Designing a minibinder for a SpoVT-AbrB domain-containing protein

The target is a SpoVT-AbrB domain-containing protein from Bacillota.

Target sequence: MEIRELKISANASGGTAAAGAKTYRITLPSSWVKKMDLDHADAKAEVVFDGTSIIIRPKAAEDILLFQSQALKAGHQVVRYEYFDKETLCSTILCDFTEKILRVINHTDRILKTAFGRQERPTWDDFIEFLEERCVPKSRENINILLKEMGLTEYDPIQIVEKTQGRMAEDAQWLKITRL

Starting binder: MKEKLIDEKEFEKGDNEYKYRAEIIENGDNIYLKISQFRRDDDSERLIYERKRRFPGVDEEDGHEVVDEMEELF

All structures and binding outcomes here are predicted by computer, not measured.

Step 1. The binder's Glu50, on strand 4, lies near the like charge of target Glu170. How does E50L compare with the starting design, our first baseline? Result: The calculation favors it, and it becomes the baseline. Leu50 packs against Glu170, while binder Tyr49 gains contact with target Pro137 and binder Arg53 with target Ala115 and Phe130. Removing the repulsion probably lets the strand settle closer.

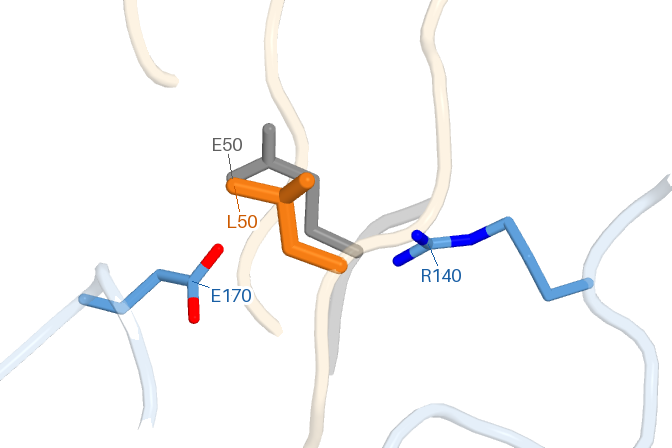
E50L beside target Arg140 and Glu170, with the old side chain gray, the new one orange and target residues blue. Each close-up shows one of several predicted models, with close polar atoms joined by dashes; the discussion ignores those that don't recur across predictions.

Step 2. Binder Pro56 rests on target Phe116 and Gln119 and makes backbone hydrogen bonds with Arg118 and Gln119. In the binder's next loop, Gly57 grazes that same pair, while its Glu45 has no lasting contact. What do E45G, P56L and G57N do together? Result: They are strongly disfavored and set aside. The model cannot place the binder reliably, so there are no contacts to tell us which change is responsible.

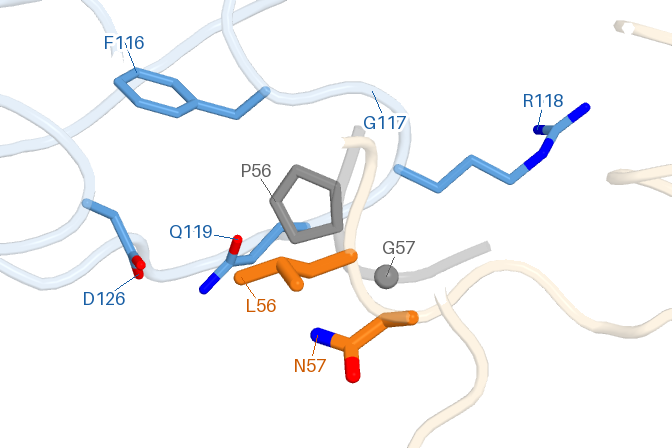
P56L and G57N with target Phe116, Gly117, Arg118, Gln119 and Asp126.

Step 3. The binder's Gln37, on strand 3, leans on target Glu170. On its helix, Met70 packs against target Leu112 and Leu73 brushes target Arg110. What about Q37R, M70R and L73V? Result: The variant badly underperforms in silico and is dropped, with no trustworthy binding mode. Putting a charge against Leu112 may be costly, though that change is not tested alone.

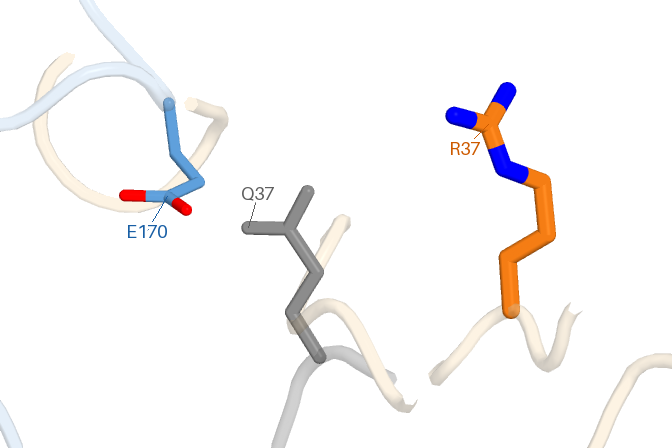
Q37R near target Glu170, with the variant laid onto the earlier design's pose.

Step 4. Binder Arg51 forms a salt bridge with target Asp171 and packs on Met168 and Glu170, but lies near the target's positive Arg134. Binder Tyr49 covers target Pro137, and binder Gly57 skims target Arg118 and Gln119. How do Y49E, R51D and G57P fare? Result: The calculation heavily disfavors them, and the baseline stands. The placement is uncertain. An aspartate facing Glu170 and Asp171 could be repelled, and proline could strain the loop.

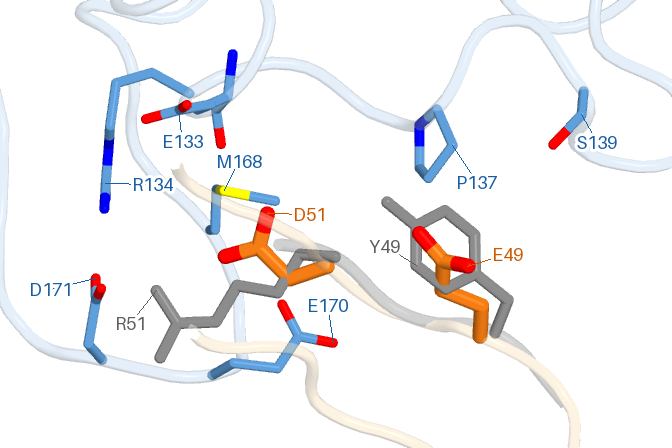
R51D and Y49E overlaid on the earlier pose, near target Arg134, Pro137, Glu170 and Asp171.

Step 5. Binder Arg54 makes salt bridges with target Asp126 and Glu129 and a backbone hydrogen bond to Glu133. Binder Tyr49 and Arg51 still contact target Pro137 and Asp171, respectively. What follows from Y49V, R51N and R54H? Result: This set underperforms by a wide margin and is discarded. No dependable complex emerges. Histidine is shorter than arginine and mostly neutral, so lost salt bridges are one plausible cause.

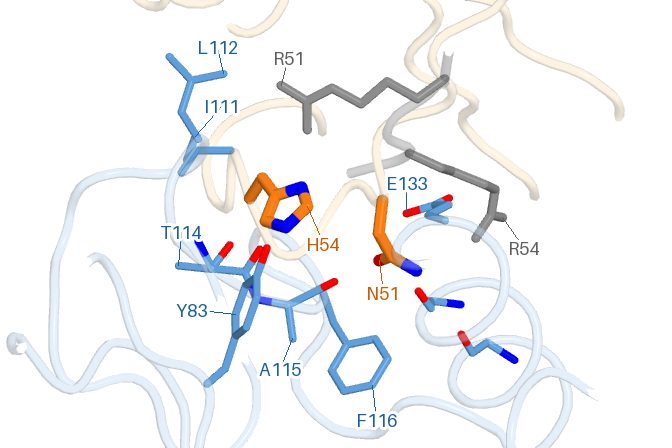
R54H and R51N overlaid on the earlier pose, with target residues including Asp126, Phe130 and Glu133.

Step 6. Binder Lys52 only just reaches target Glu129 and Glu133. What does K52R do? Result: It is disfavored, so lysine stays. Arg52 packs on Glu129 and forms salt bridges with both glutamates, which leaves the outcome unexplained by the contacts. Added salt bridges do not guarantee better predicted binding.

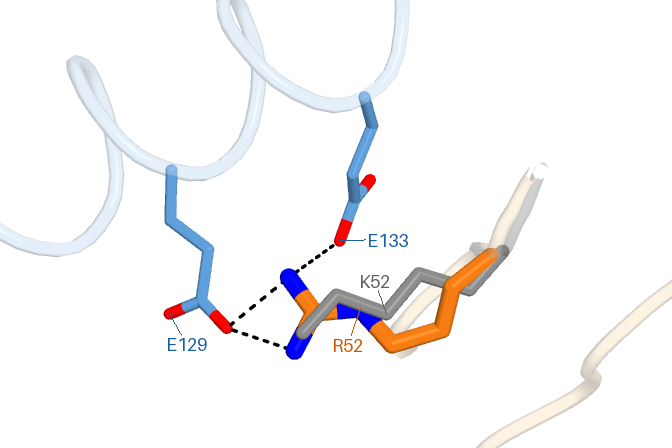
K52R with target Glu129 and Glu133.

Step 7. Binder Arg51 sits between the opposite charges of target Arg134 and Asp171, binder Pro56 lies along target Phe116 to Gln119, and binder Glu71 makes no regular contact. How does the calculation treat R51Q, P56L and E71R? Result: The trio outperforms the baseline and replaces it. Gln51 keeps the packing on target Met168 and Glu170 and hydrogen-bonds to Asp171, without the repulsion from Arg134. Leu56 packs on target Gln119 and Asp126 and adds a backbone hydrogen bond with Phe116, plausibly because it has the amide hydrogen that proline lacks. Arg71 stays clear of the target. Credit cannot be divided, but P56L is evidently tolerable here, despite step 2.

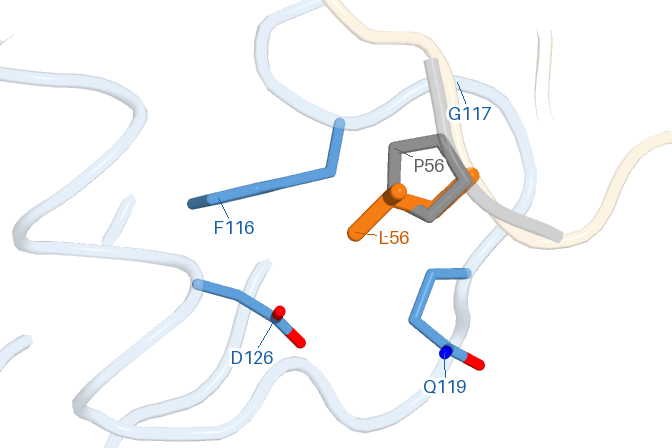
P56L with target Phe116, Gly117, Gln119 and Asp126.

Step 8. Binder Gln51 hydrogen-bonds to target Asp171, binder Leu56 pairs with the target's backbone around Arg118, and binder Val66 sits on target Ile111 and Leu112. Where do Q51N, L56H and V66M lead? Result: They are sharply disfavored and left behind. The binder's position is unresolved. Asparagine may be too short to do glutamine's job, but either other change could also matter.

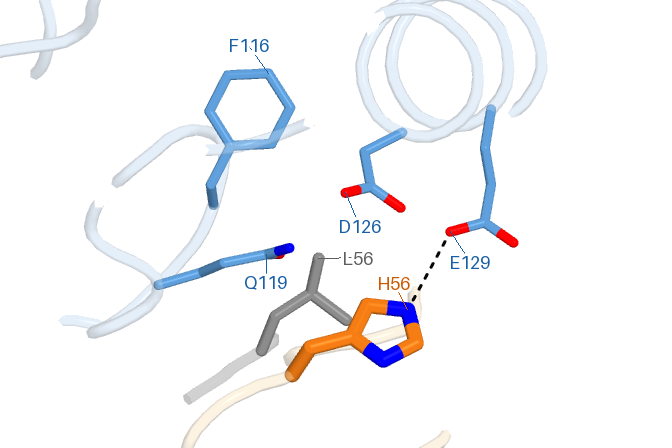
L56H with target Phe116, Gln119, Asp126 and Glu129.

Step 9. Binder Leu50 lies against target Glu170, and binder Gly57 lightly touches target Arg118 and Gln119. What happens with L50N and G57L? Result: In silico the pair falls far below the baseline, which is retained. The model offers no credible arrangement. Asparagine may lose leucine's packing, or the loop may accommodate leucine poorly.

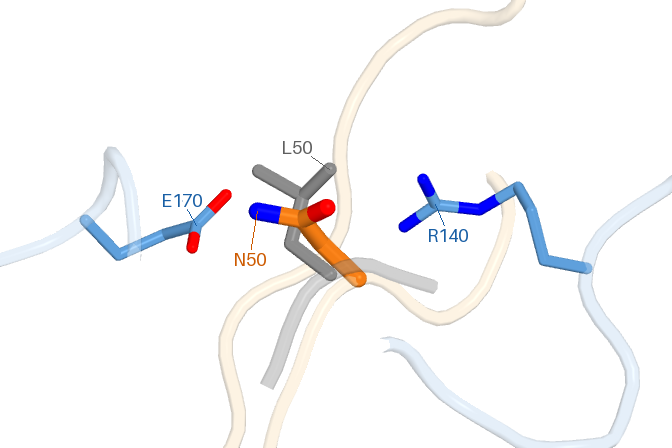
L50N overlaid on the earlier pose, near target Arg140 and Glu170.

Step 10. Binder Arg53 hydrogen-bonds to target Tyr83 and the backbone of Thr114 and Ala115, packs on Phe130 and pairs with Glu133. Binder Gln51 contacts target Met168, Glu170 and Asp171, and binder Leu56 packs on target Gln119 and Asp126. What of Q51V, R53K and L56F? Result: The variant underperforms severely and is not kept. Of those partners, Val51 retains only Glu170, and Lys53 only Tyr83, while approaching the target's positive Arg134. Phe56 loses the packing on Asp126 and the backbone bond with target Phe116. Binder Tyr49 also lets go of target Pro137 and Arg140, suggesting that the whole strand loosens.

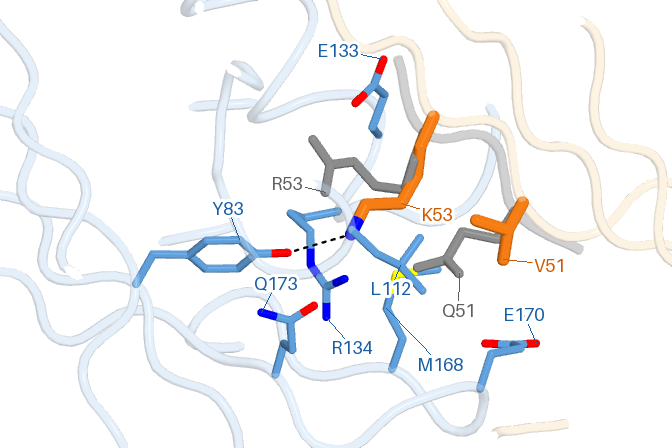
R53K and Q51V with target residues including Tyr83, Glu133, Arg134, Met168 and Glu170.

Step 11. Binder Tyr49 packs on target Pro137 and makes a backbone hydrogen bond to Arg140, while binder Val58 touches target Ile111. How do Y49L and V58I compare? Result: The calculation favors them, and both join the baseline. Leu49 and Ile58 keep the same partners, so the contacts do not explain the gain. A subtly better hydrophobic fit at either site is possible.

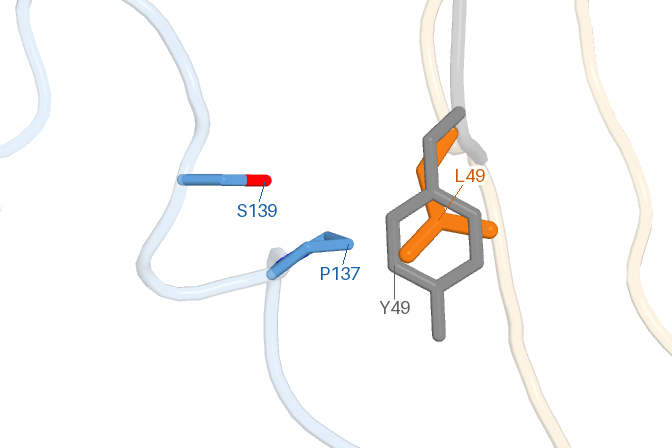
Y49L with target Pro137 and Ser139.

Step 12. Binder Ser36 has no persistent target contact, binder Gly57 grazes target Arg118 and Gln119, and binder Val66 packs on target Ile111 and Leu112. What comes of S36E, G57N and V66L? Result: This design outperforms in silico and becomes the baseline. Asn57 packs on Arg118 and Gln119, Leu66 keeps valine's partners, and Glu36 remains off the interface. Binder Leu56 and Ile58 gain packing on target Phe116 and Arg118, respectively, although binder Arg53 loses target Thr114, Ala115 and Phe130. Closer packing along the loop may outweigh that loss. With both P56L and G57N now accepted, step 2 may reflect E45G or the different surrounding sequence.

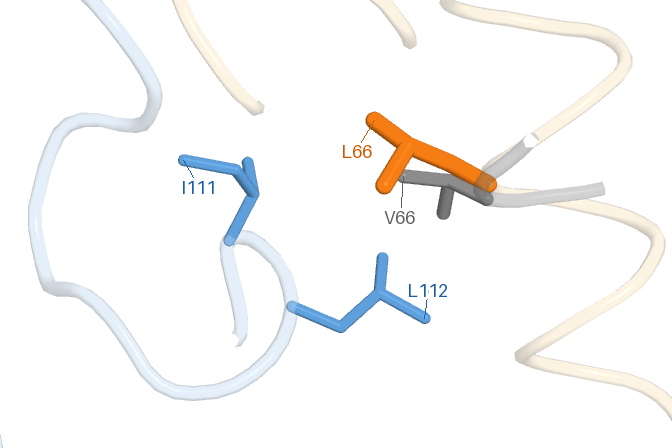
V66L with target Ile111 and Leu112.

Step 13. Binder Glu69 forms a salt bridge with target Arg110 and packs on Leu112. Binder Leu50 rests on target Glu170, and binder Leu73 skirts target Arg110 and Lys113. What is predicted for L50A, E69K and L73I? Result: They are strongly disfavored, leaving the baseline unchanged. No convincing complex forms in the model. Lysine would bring a like charge to Arg110, and alanine offers little packing surface, so either could contribute.

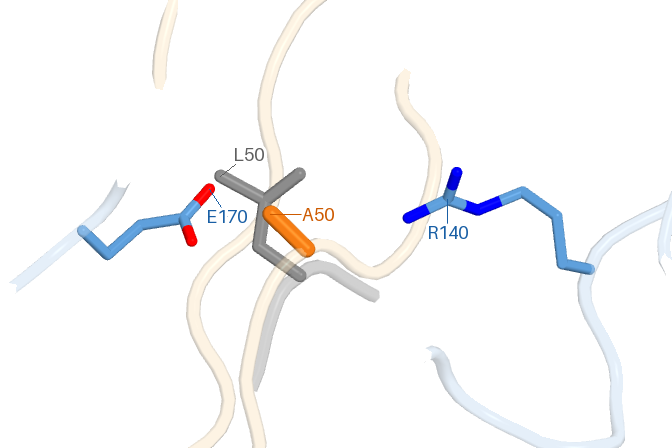
L50A with target Arg140 and Glu170.

Step 14. Binder Phe55 nestles against target Ile111, Leu112 and Gly117. Binder Ile48 packs on target Arg140, and binder Glu69 pairs with target Arg110. How about I48L, F55Y and E69R? Result: The combination greatly underperforms and is dropped. Its placement is again unreliable. Position 69 turns positive, as in step 13, and tyrosine's hydroxyl may sit poorly in a nonpolar patch, but neither effect is isolated.

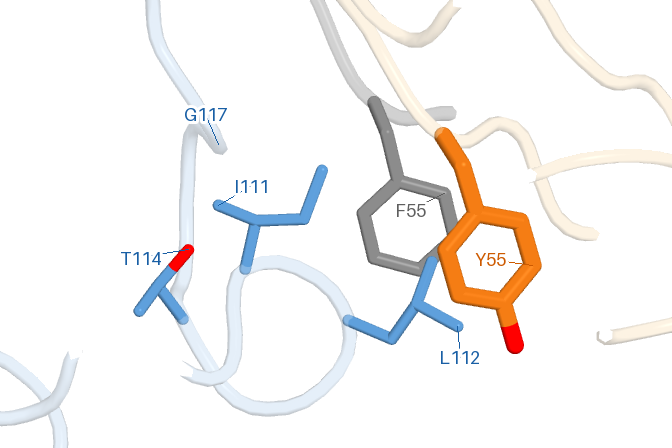
F55Y with target Ile111, Leu112, Thr114 and Gly117.

Step 15. Binder Arg53 now makes only glancing contact with target Leu112 and Glu133, and binder Glu26, on strand 2, has no stable contact. What do E26R and R53K bring? Result: The calculation disfavors them, so the baseline holds. Arg26 stays away from the target. Lys53 gains a salt bridge with target Asp171 but nears Arg134, as in step 10. Binder Leu56 adds a backbone bond with target Gln119, yet it and Ile58 lose their packing on target Phe116 and Arg118. Repulsion and looser packing may outweigh the gains.

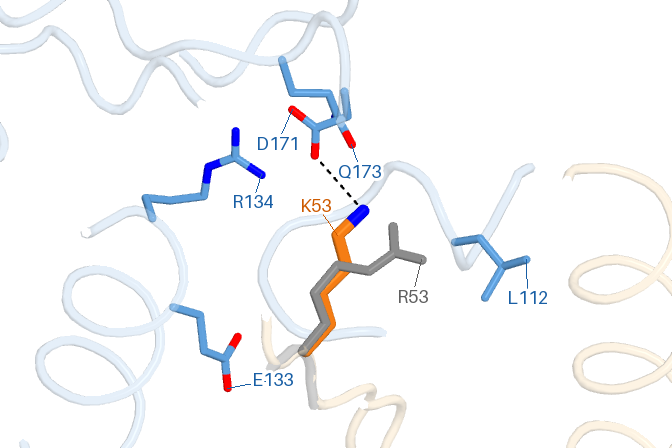
R53K with target Leu112, Glu133, Arg134, Asp171 and Gln173.

Step 16. Binder Leu49 packs on target Pro137, with a backbone hydrogen bond to Arg140. What does L49M do? Result: It performs about the same in silico, and leucine is kept. Met49 preserves both interactions, suggesting that either nonpolar side chain suits this spot.

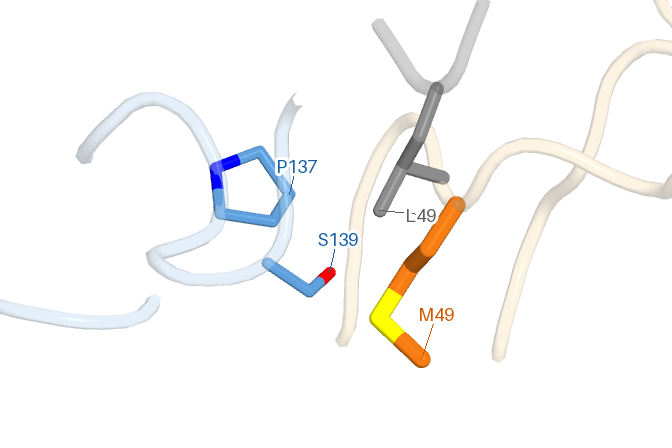
L49M with target Pro137 and Ser139.

The best design is the one from step 12, carrying E50L, R51Q, P56L, E71R, Y49L, V58I, S36E, G57N and V66L. It far outperforms the start in silico, and its interface is predicted with confidence.

Final binder: MKEKLIDEKEFEKGDNEYKYRAEIIENGDNIYLKIEQFRRDDDSERLILLQKRRFLNIDEEDGHELVDEMRELF

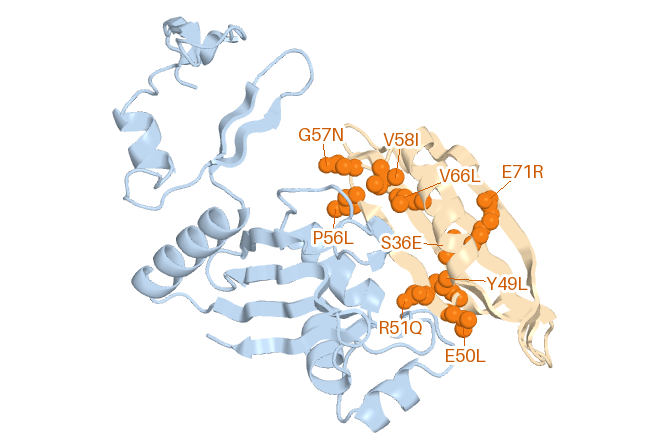
The final complex, with the target pale blue, the binder pale orange and side chains that differ from the start as orange spheres.

What does this target want from a binder? Along strand 4, the predictions favor nonpolar side chains at binder positions 48 to 50, with isoleucine on target Arg140, leucine or methionine on Pro137, and leucine on Glu170. They favor a neutral glutamine at 51 reaching target Asp171, and arginine at 54 against the acidic patch of Asp126, Glu129 and Glu133. Binder Leu56 pairs with the target's backbone at Phe116 and Arg118, while Asn57 and Ile58 pack on Arg118.

The preferred design also covers target Ile111 and Leu112 with the hydrophobic Phe55 and Leu66, and its acidic Asp62 and Glu69 meet target Arg118 and Arg110.

The calculation disfavors glutamate at binder position 50 and arginine at 52. On weaker evidence, because these changes come in groups, it also argues against small residues at 50, short ones at 51, lysine at 53, histidine at 54, tyrosine at 55, aromatic rings at 56 and positive charge at 69.